Designing an antibody Fv against a Cellulomonas PIN domain-containing protein

An arginine projecting from a helix is the landmark of this site on a PIN domain-containing protein from Cellulomonas, and both antibody chains gather around it. All structures and binding effects here come from modelling, so none should be taken as an experimental result.

Target sequence: MGRVPPRVVESPRVYADGSALTRFLPGAPQGQMWRAWAERFEPMLLTTPLGTTELRGTARTLGGQAVQDVAHDVARRLEVIRFSDQAIARATDVGGVATAYVALHCGAMLTHRDVTGVATYDAHLARLGALFGLVVVSPGLPTRWWERDATPW

Starting Fv: VH: QVHLQQSGAELLRPGTSVKMSCKASGYTFTSYWMGWTKQRPGHGLEWIGDIFAGKDVVNYNEKFKGKATLTADKSSSTAYMQFSSLTSEDSAIYYCARELAIYLNEDDTIYWGQGTSVTVSS VL: DIILTQDELSNPVTSGESVSISCRSSKSSDDEDDYLFANWFLQRPGQSPQLLIYLDDKRASGVSDRFSGSGSGTDFTLEISRVKAEDVGVYYCQQLDNNIYTFGGGTKLEIK

Predicted starting complex, target first:
Amino acid sequence: MGRVPPRVVESPRVYADGSALTRFLPGAPQGQMWRAWAERFEPMLLTTPLGTTELRGTARTLGGQAVQDVAHDVARRLEVIRFSDQAIARATDVGGVATAYVALHCGAMLTHRDVTGVATYDAHLARLGALFGLVVVSPGLPTRWWERDATPW
Amino acid sequence: QVHLQQSGAELLRPGTSVKMSCKASGYTFTSYWMGWTKQRPGHGLEWIGDIFAGKDVVNYNEKFKGKATLTADKSSSTAYMQFSSLTSEDSAIYYCARELAIYLNEDDTIYWGQGTSVTVSS
Amino acid sequence: DIILTQDELSNPVTSGESVSISCRSSKSSDDEDDYLFANWFLQRPGQSPQLLIYLDDKRASGVSDRFSGSGSGTDFTLEISRVKAEDVGVYYCQQLDNNIYTFGGGTKLEIK
């Protein structure tokens, strides 16, 4: 399956969903590799209230004040963009082939003019990002890991 | 091809300032950190700081805060470093480098400029 | 501030031998989430530095498989197998902590 080439923008950004943001939490899988990347490239990160909700929900489930403090700090320091009407319309376009949460992430990331990459550990969102020409960022996972089980939509 | 071209050698008097440049080509300038490193004769490498041109974020080694000023011009893909209040201890070679990005699916490396020689004479 | 300590090699190395270069970090951590990776550089005489290894053990693009790295805790090692004349230079370790890079003092490799 071919990829759309990445868009060229003046100040590129990377959209992160909750699966990426939870790698900030203590003991998270791929956490060392995620934090090594994010330490340098956090200034590019964007998310939505859905991403921060996914982060805080995971932190609450894991429990403990230290874990929840990390989630709070992450949610405060990242730029959080709102769901525009255009983003919701775009989410509807992909909703037939993705869960509502994946569709909302996809709508948000595709409508922001500066987003050229997607940080995620969710295979469906990664596949959609690659299909639409976004660079997929998943530190610690193998090359094109989202293609290994080439599952129909 | 990634290429970093640094400005030419400088001969300067103590107490003055210098501004040196590092022009980048062959990659998206706003997607990478540009670092600066000092090397005095007979000494090792000393990291000064870096700049992320995409968001104008700057980090400084504490030793160089107030001494070095890092800027970038996105339209010309050029990073700048200014040193103030020069002394003989500022006589060194100064390198710019495109720092690691650690992208999935790519081999990675650091690309260095050729160095700018600064000599401060009393 | 991090201090990276590199030992001197006591003698020039015979061509074809293997050599280990060590780096020790003053930053210690009991928590794997605070672990700091090391990078390794070679600077040949009269040249700009060259990245050899990043994230402890990953070879940079274009670097020979004669170079390998490892690390744990605060101790990091660069291994050079079958040392060649082109390996002569100064080797530096480096760490990143809180967006600040620090270089070690350097280890000079000479061939007799």

Numbering runs sequentially along each chain. Antibody residues are labelled heavy or light, and all others belong to the target. The arginine is Arg40, initially salt-bridged to heavy Asp50 and heavy Glu99. The heavy chain also covers Phe41, Pro43 and Met44, while the light chain follows the helix from Gln32 to Glu39. Each variant is built on the current lead and compared with it.

1. Heavy Leu100Ile with light Asp97Glu/Asn99Gly: the predicted effect on binding is neutral, so the starting design stays. Heavy 100 only grazes Phe41 and light 97 only grazes Glu39, before and after. In CDR-L3, Gly99 gives up the asparagine's hydrogen bond to Arg40 but keeps the backbone bond to Glu39, which suggests that side-chain bond is dispensable.

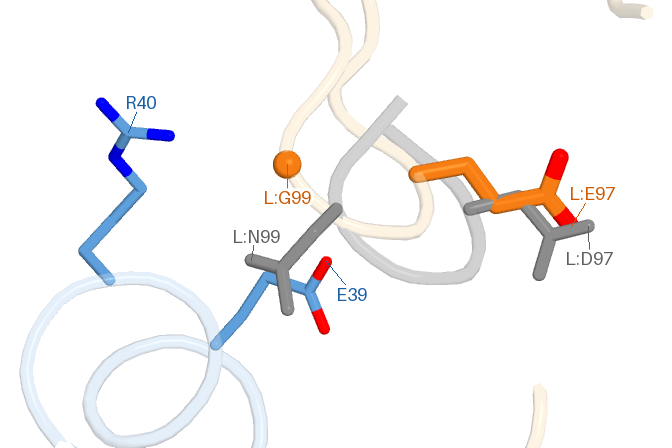
Light Asn99Gly and Asp97Glu near target Glu39 and Arg40, with old side chains gray, new ones orange and target residues blue. Throughout, dashed lines are the polar contacts of just the one model drawn; a bond that most other predictions lack is treated as absent in the text.

2. Per the model, heavy Asp50Ile with light Glu32Gln probably impairs recognition severely, and the variant is dropped. Light 32 keeps its backbone hydrogen bond to target Gln32. Isoleucine in CDR-H2, however, cannot replace the aspartate's salt bridge to Arg40, and heavy Glu99 loses its bridge too. Stripping the arginine of its counter-charges is the likely cost, though neither substitution is tested alone.

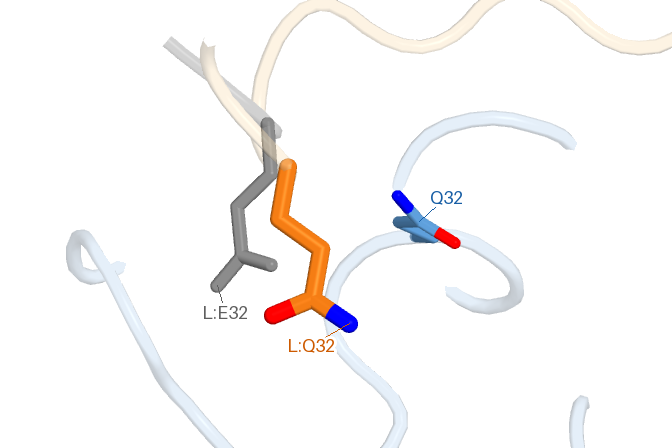
Light Glu32Gln beside target Gln32.

3. As a variant of the current lead, heavy Asn59Glu/Ala101Met/Asn105Gln with light Asn99Trp is predicted to be a much weaker binder and is discarded. The old residues lie near Arg40, Phe41, Thr143 and Glu39. Every replacement is larger, so crowding is plausible, but the model cannot place this Fv reliably and there are no new contacts to interpret.

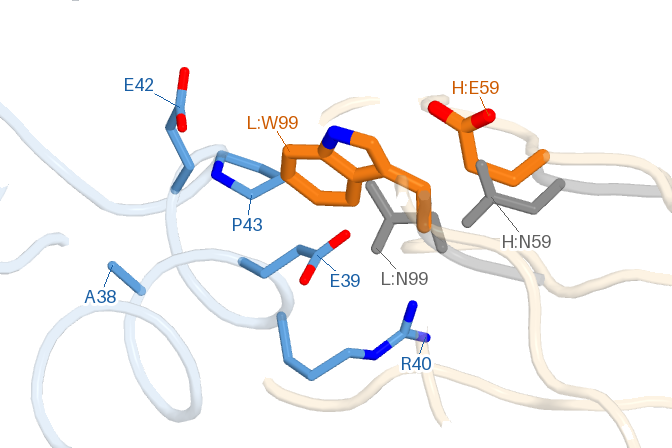
Light Asn99Trp and heavy Asn59Glu, shown with target Glu39, Arg40 and neighboring residues.

4. For heavy Ser31Asp/Asp50Glu with light Leu96Asn, the computed effect is strongly unfavorable, and the lead is unchanged. Heavy 31 stays peripheral, and heavy Glu50 still bridges to Arg40. Light Leu96 rests against Glu39 and Arg40, whereas asparagine hardly reaches them. Heavy Glu99 and light Asn99 also lose their bonds to Arg40. Keeping the charge at heavy 50 is apparently not enough when the surrounding fit changes.

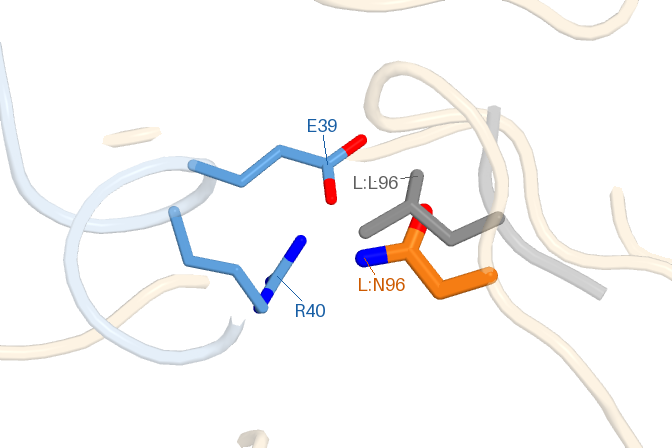
Light Leu96Asn next to target Glu39 and Arg40.

5. Heavy Glu99Thr/Leu100Ile probably enhances recognition, according to the model, and becomes the lead. Threonine forfeits a salt bridge to Arg40, and position 100 remains marginal. The gain appears further along CDR-H3, where heavy Ile102 now makes a backbone hydrogen bond to Trp37 and nestles against Phe41 and Met44. I infer that the loop settles onto this hydrophobic patch while heavy Asp50 suffices as counter-charge.

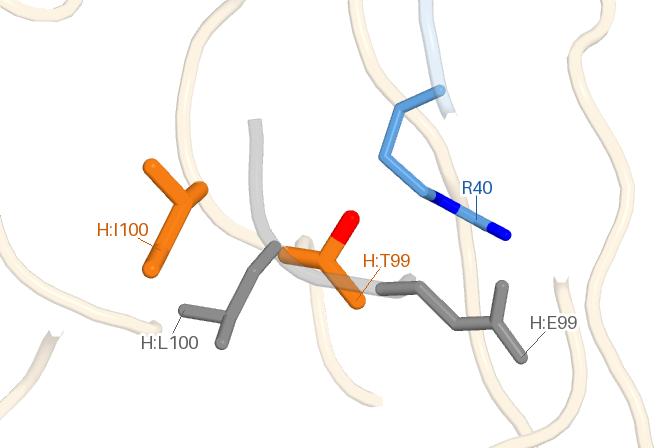
Heavy Glu99Thr and Leu100Ile with target Arg40.

6. Heavy Lys55Leu/Asn59Gln/Glu106Gln is modelled as a far weaker binder than the current lead and is not kept. Leu55 removes a positive charge near Arg13 and adds Met44 to its Pro43 contact, while 59 and 106 contribute little in either form. Across the interface, light Asp33 loses Pro26 and Gly27, and light Lys58 loses Met33. The local changes do not explain so large a drop.

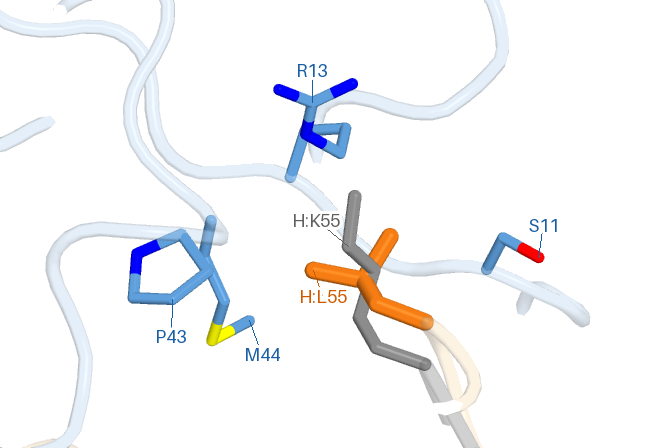
Heavy Lys55Leu among target Ser11, Arg13, Pro43 and Met44.

7. Light Asn98Thr/Asn99Asp/Tyr101Gly has a sharply unfavorable predicted effect and is set aside. In the lead, both asparagines bond to Glu39 through their backbones, and light Tyr101 lies against Arg40. The variant has no dependable modelled position. Placing an acid beside Glu39 and deleting the ring beside Arg40 are both reasonable suspects.

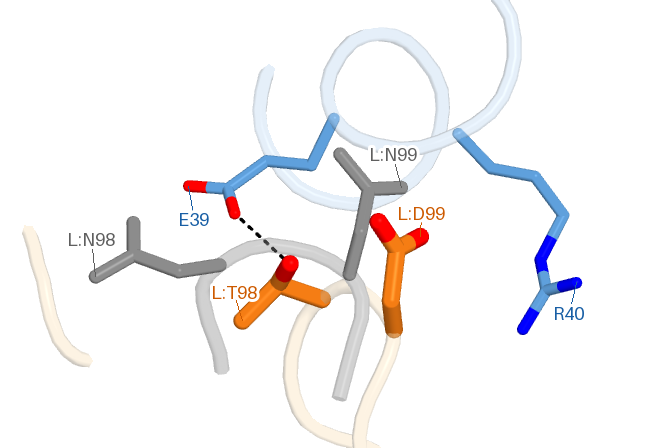
Light Asn99Asp and Asn98Thr, shown with target Glu39 and Arg40.

8. The model suggests heavy Leu104Tyr with light Asn98Lys leaves recognition intact, and the lead stays. Heavy 104 trades contacts with Trp37 and Pro139 for one with Val135. Light Lys98 retains the bond to Glu39, as one would expect when the backbone does the bonding.

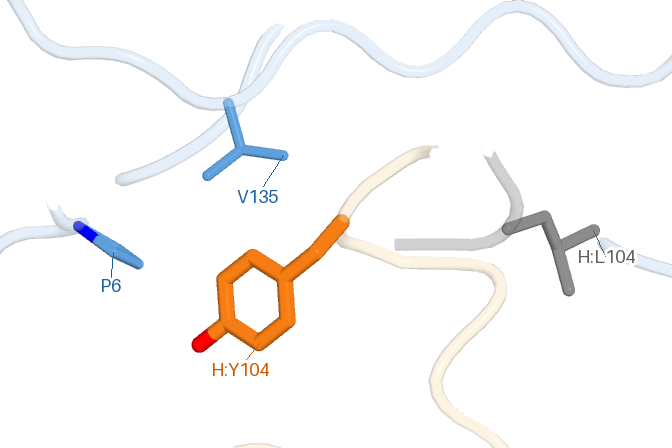
Heavy Leu104Tyr with target Pro6 and Val135, the old binder superimposed on the new pose.

9. Against the current lead, heavy Lys55Arg/Ile100Leu/Tyr103Glu is a stronger predicted binder and takes over. Where lysine touches Pro43, Arg55 also hydrogen-bonds to Ser11 and the Pro43 backbone and lies along Arg13 and Met44. The guanidinium's extra donors and flat face plausibly outweigh repulsion from Arg13, although this substitution is not isolated. The restored Leu100 is still marginal, Glu103 keeps the tyrosine's contact with Val135, and heavy Ile102 extends to Val137.

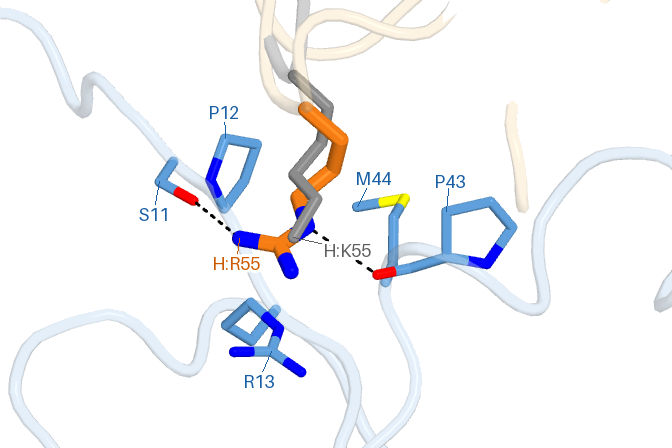
Heavy Lys55Arg with target Ser11, Pro12, Arg13, Pro43 and Met44.

10. Heavy Gly54Ile/Arg55Glu with light Asp33Glu is computed to be unfavorable for binding and is dropped. Heavy Ile54 touches Ser11 and Pro12 but lacks glycine's backbone bond to Ser11. Heavy Glu55 might look like a match for Arg13, yet it makes no lasting contact. Light Glu33 keeps the Arg35 salt bridge and the Gly27 hydrogen bond, so the damage more likely lies in CDR-H2.

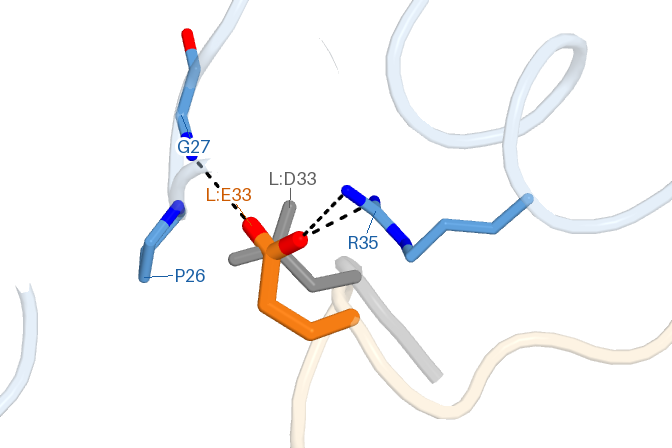
Light Asp33Glu with target Pro26, Gly27 and Arg35.

11. Per the model, heavy Ala101Gly/Leu104Tyr with light Asp97His/Asn98Lys probably improves recognition, making it the new lead. Heavy Tyr104 now meets Phe41 as well as Trp37, heavy Gly101 brushes Phe41, and the light positions keep their relationship to Glu39. Elsewhere, heavy Thr99 gains a hydrogen bond to Arg40, heavy Ile102 reaches Val135, and heavy Lys74 in the framework bridges to Glu10. Tyr104 and Lys98 are neutral together in variant 8, so context seems to matter. Glycine may let CDR-H3 seat the ring, or removing an acid near Glu39 may help.

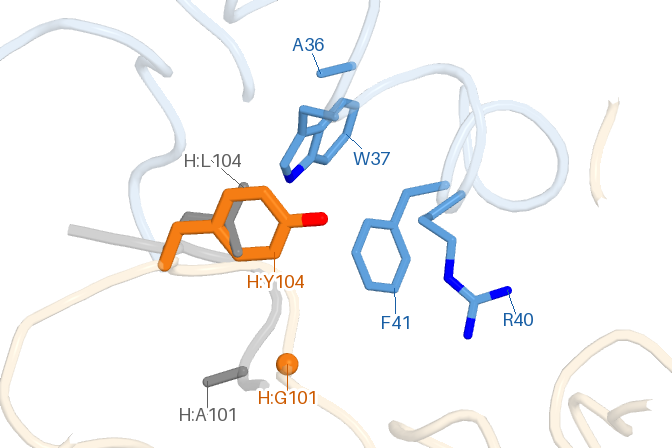
Heavy Leu104Tyr and Ala101Gly with target Ala36, Trp37, Arg40 and Phe41.

12. Heavy Arg55Lys/Ile102Glu is expected to bind more weakly than the current lead, which stays. Lysine keeps the charge but loses the hydrogen bonds to Ser11 and Pro43. Glu102 holds on to Trp37, Phe41 and Met44 but loses Val135 and Val137, and brings a carboxylate to a greasy surface. Either change could account for the decline.

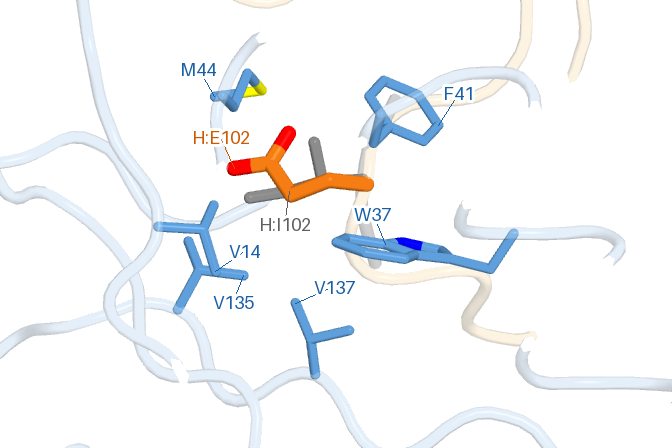
Heavy Ile102Glu with target Val14, Trp37, Phe41, Met44, Val135 and Val137.

13. For heavy Gly54Arg/Leu100Ile with light Asp33Asn, the predicted effect is very unfavorable, and nothing is carried forward. The Fv shifts on the target. Heavy Arg54 touches Pro12, but both it and heavy Arg55 lack the earlier bonds to Ser11. Neutral light Asn33 loses Pro26, Gly27 and the Arg35 salt bridge. Heavy Ile100 now presses against Trp37, Arg40 and Phe41, evidently without compensating.

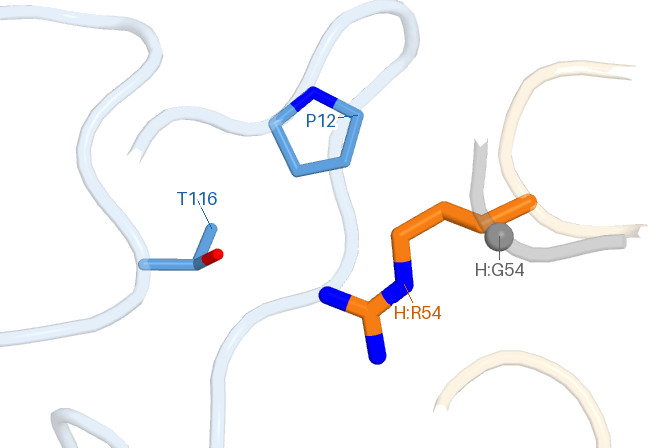
Heavy Gly54Arg with target Pro12 and Thr116, the old binder superimposed on the new pose.

14. The model indicates that heavy Gly54Arg with light Asp33Asn/Phe37Tyr/Asn99Gln greatly impairs recognition, so it too is dropped. Light Tyr37 preserves the contacts with Gln32, Met33 and Ala36, and light Gln99 still bonds to Glu39. Heavy Arg54 crowds up to the like-charged Arg13, and the Ser11 bonds and Arg35 bridge vanish again. The pair shared with variant 13 is the likely cause, but its members cannot be separated.

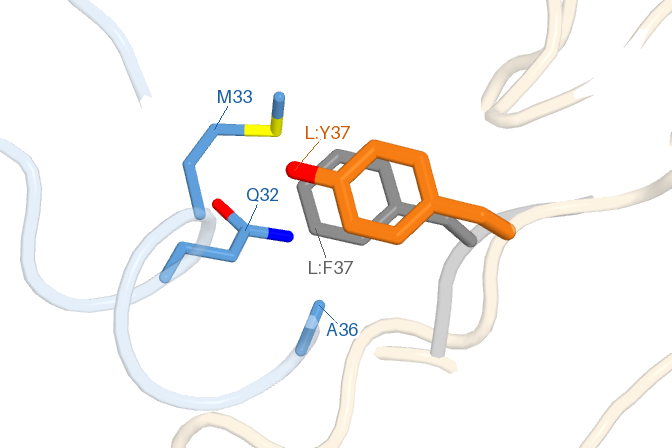
Light Phe37Tyr against target Gln32, Met33 and Ala36.

15. Relative to the current lead, heavy Ile102Thr with light Tyr35Thr/Lys98Asn is a weaker predicted binder and is not adopted. Light Thr35 adds a hydrogen bond to Gln32, and light Asn98 keeps the backbone bond to Glu39. Heavy Thr102 loses Val135 and Val137, just as glutamate does, and again the Glu10 bridge and heavy Thr99's bond to Arg40 disappear. This points to a need for hydrophobic bulk at heavy 102.

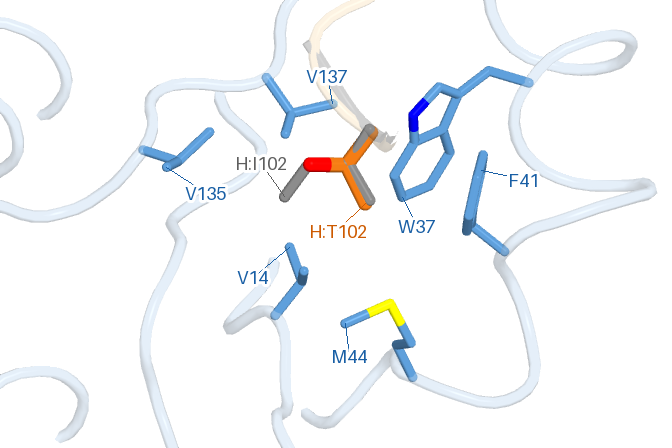
Heavy Ile102Thr with target Val14, Trp37, Phe41, Met44, Val135 and Val137.

The best design overall is variant 11, predicted to bind far better than the start, with a confidently modelled interface. It carries heavy Lys55Arg/Glu99Thr/Ala101Gly/Tyr103Glu/Leu104Tyr and light Asp97His/Asn98Lys.

Final Fv: VH: QVHLQQSGAELLRPGTSVKMSCKASGYTFTSYWMGWTKQRPGHGLEWIGDIFAGRDVVNYNEKFKGKATLTADKSSSTAYMQFSSLTSEDSAIYYCARTLGIEYNEDDTIYWGQGTSVTVSS VL: DIILTQDELSNPVTSGESVSISCRSSKSSDDEDDYLFANWFLQRPGQSPQLLIYLDDKRASGVSDRFSGSGSGTDFTLEISRVKAEDVGVYYCQQLHKNIYTFGGGTKLEIK

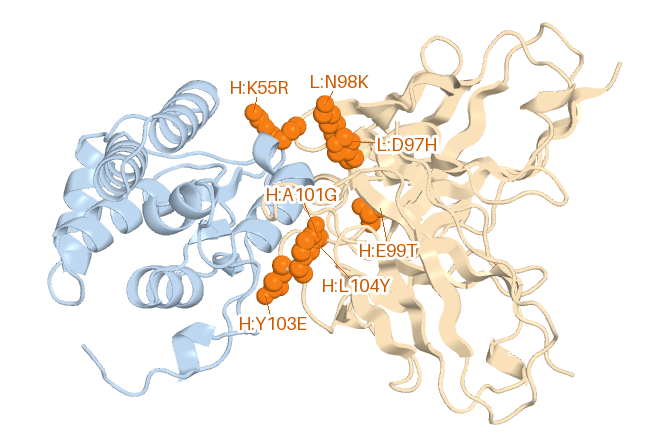
The whole final complex, with the target pale blue, the binder pale orange and side chains that differ from the start as orange spheres.

So what does this target want? Allowing that substitutions always come in groups here, the predictions favor surrounding Arg40 with a short acid at heavy 50, a small polar residue at heavy 99, and bulk from heavy Trp33, light Leu96 and light Tyr101. For the hydrophobic patch of Trp37, Phe41, Met44, Val135 and Val137, they favor isoleucine at heavy 102, with tyrosine at 104 in the company of glycine at 101. Ser11 and Pro43 suit heavy Gly54 followed by Arg55, and Arg35 suits an acid at light 33. Light 97 and 98 appear more tolerant.

The predictions argue against bulky residues at heavy 54, polar or charged ones at heavy 102, giving up the heavy 55 arginine, and neutralizing heavy 50 or light 33. Charge matching alone is a poor guide, since the best design sheds a salt bridge to Arg40 and sets one arginine beside another.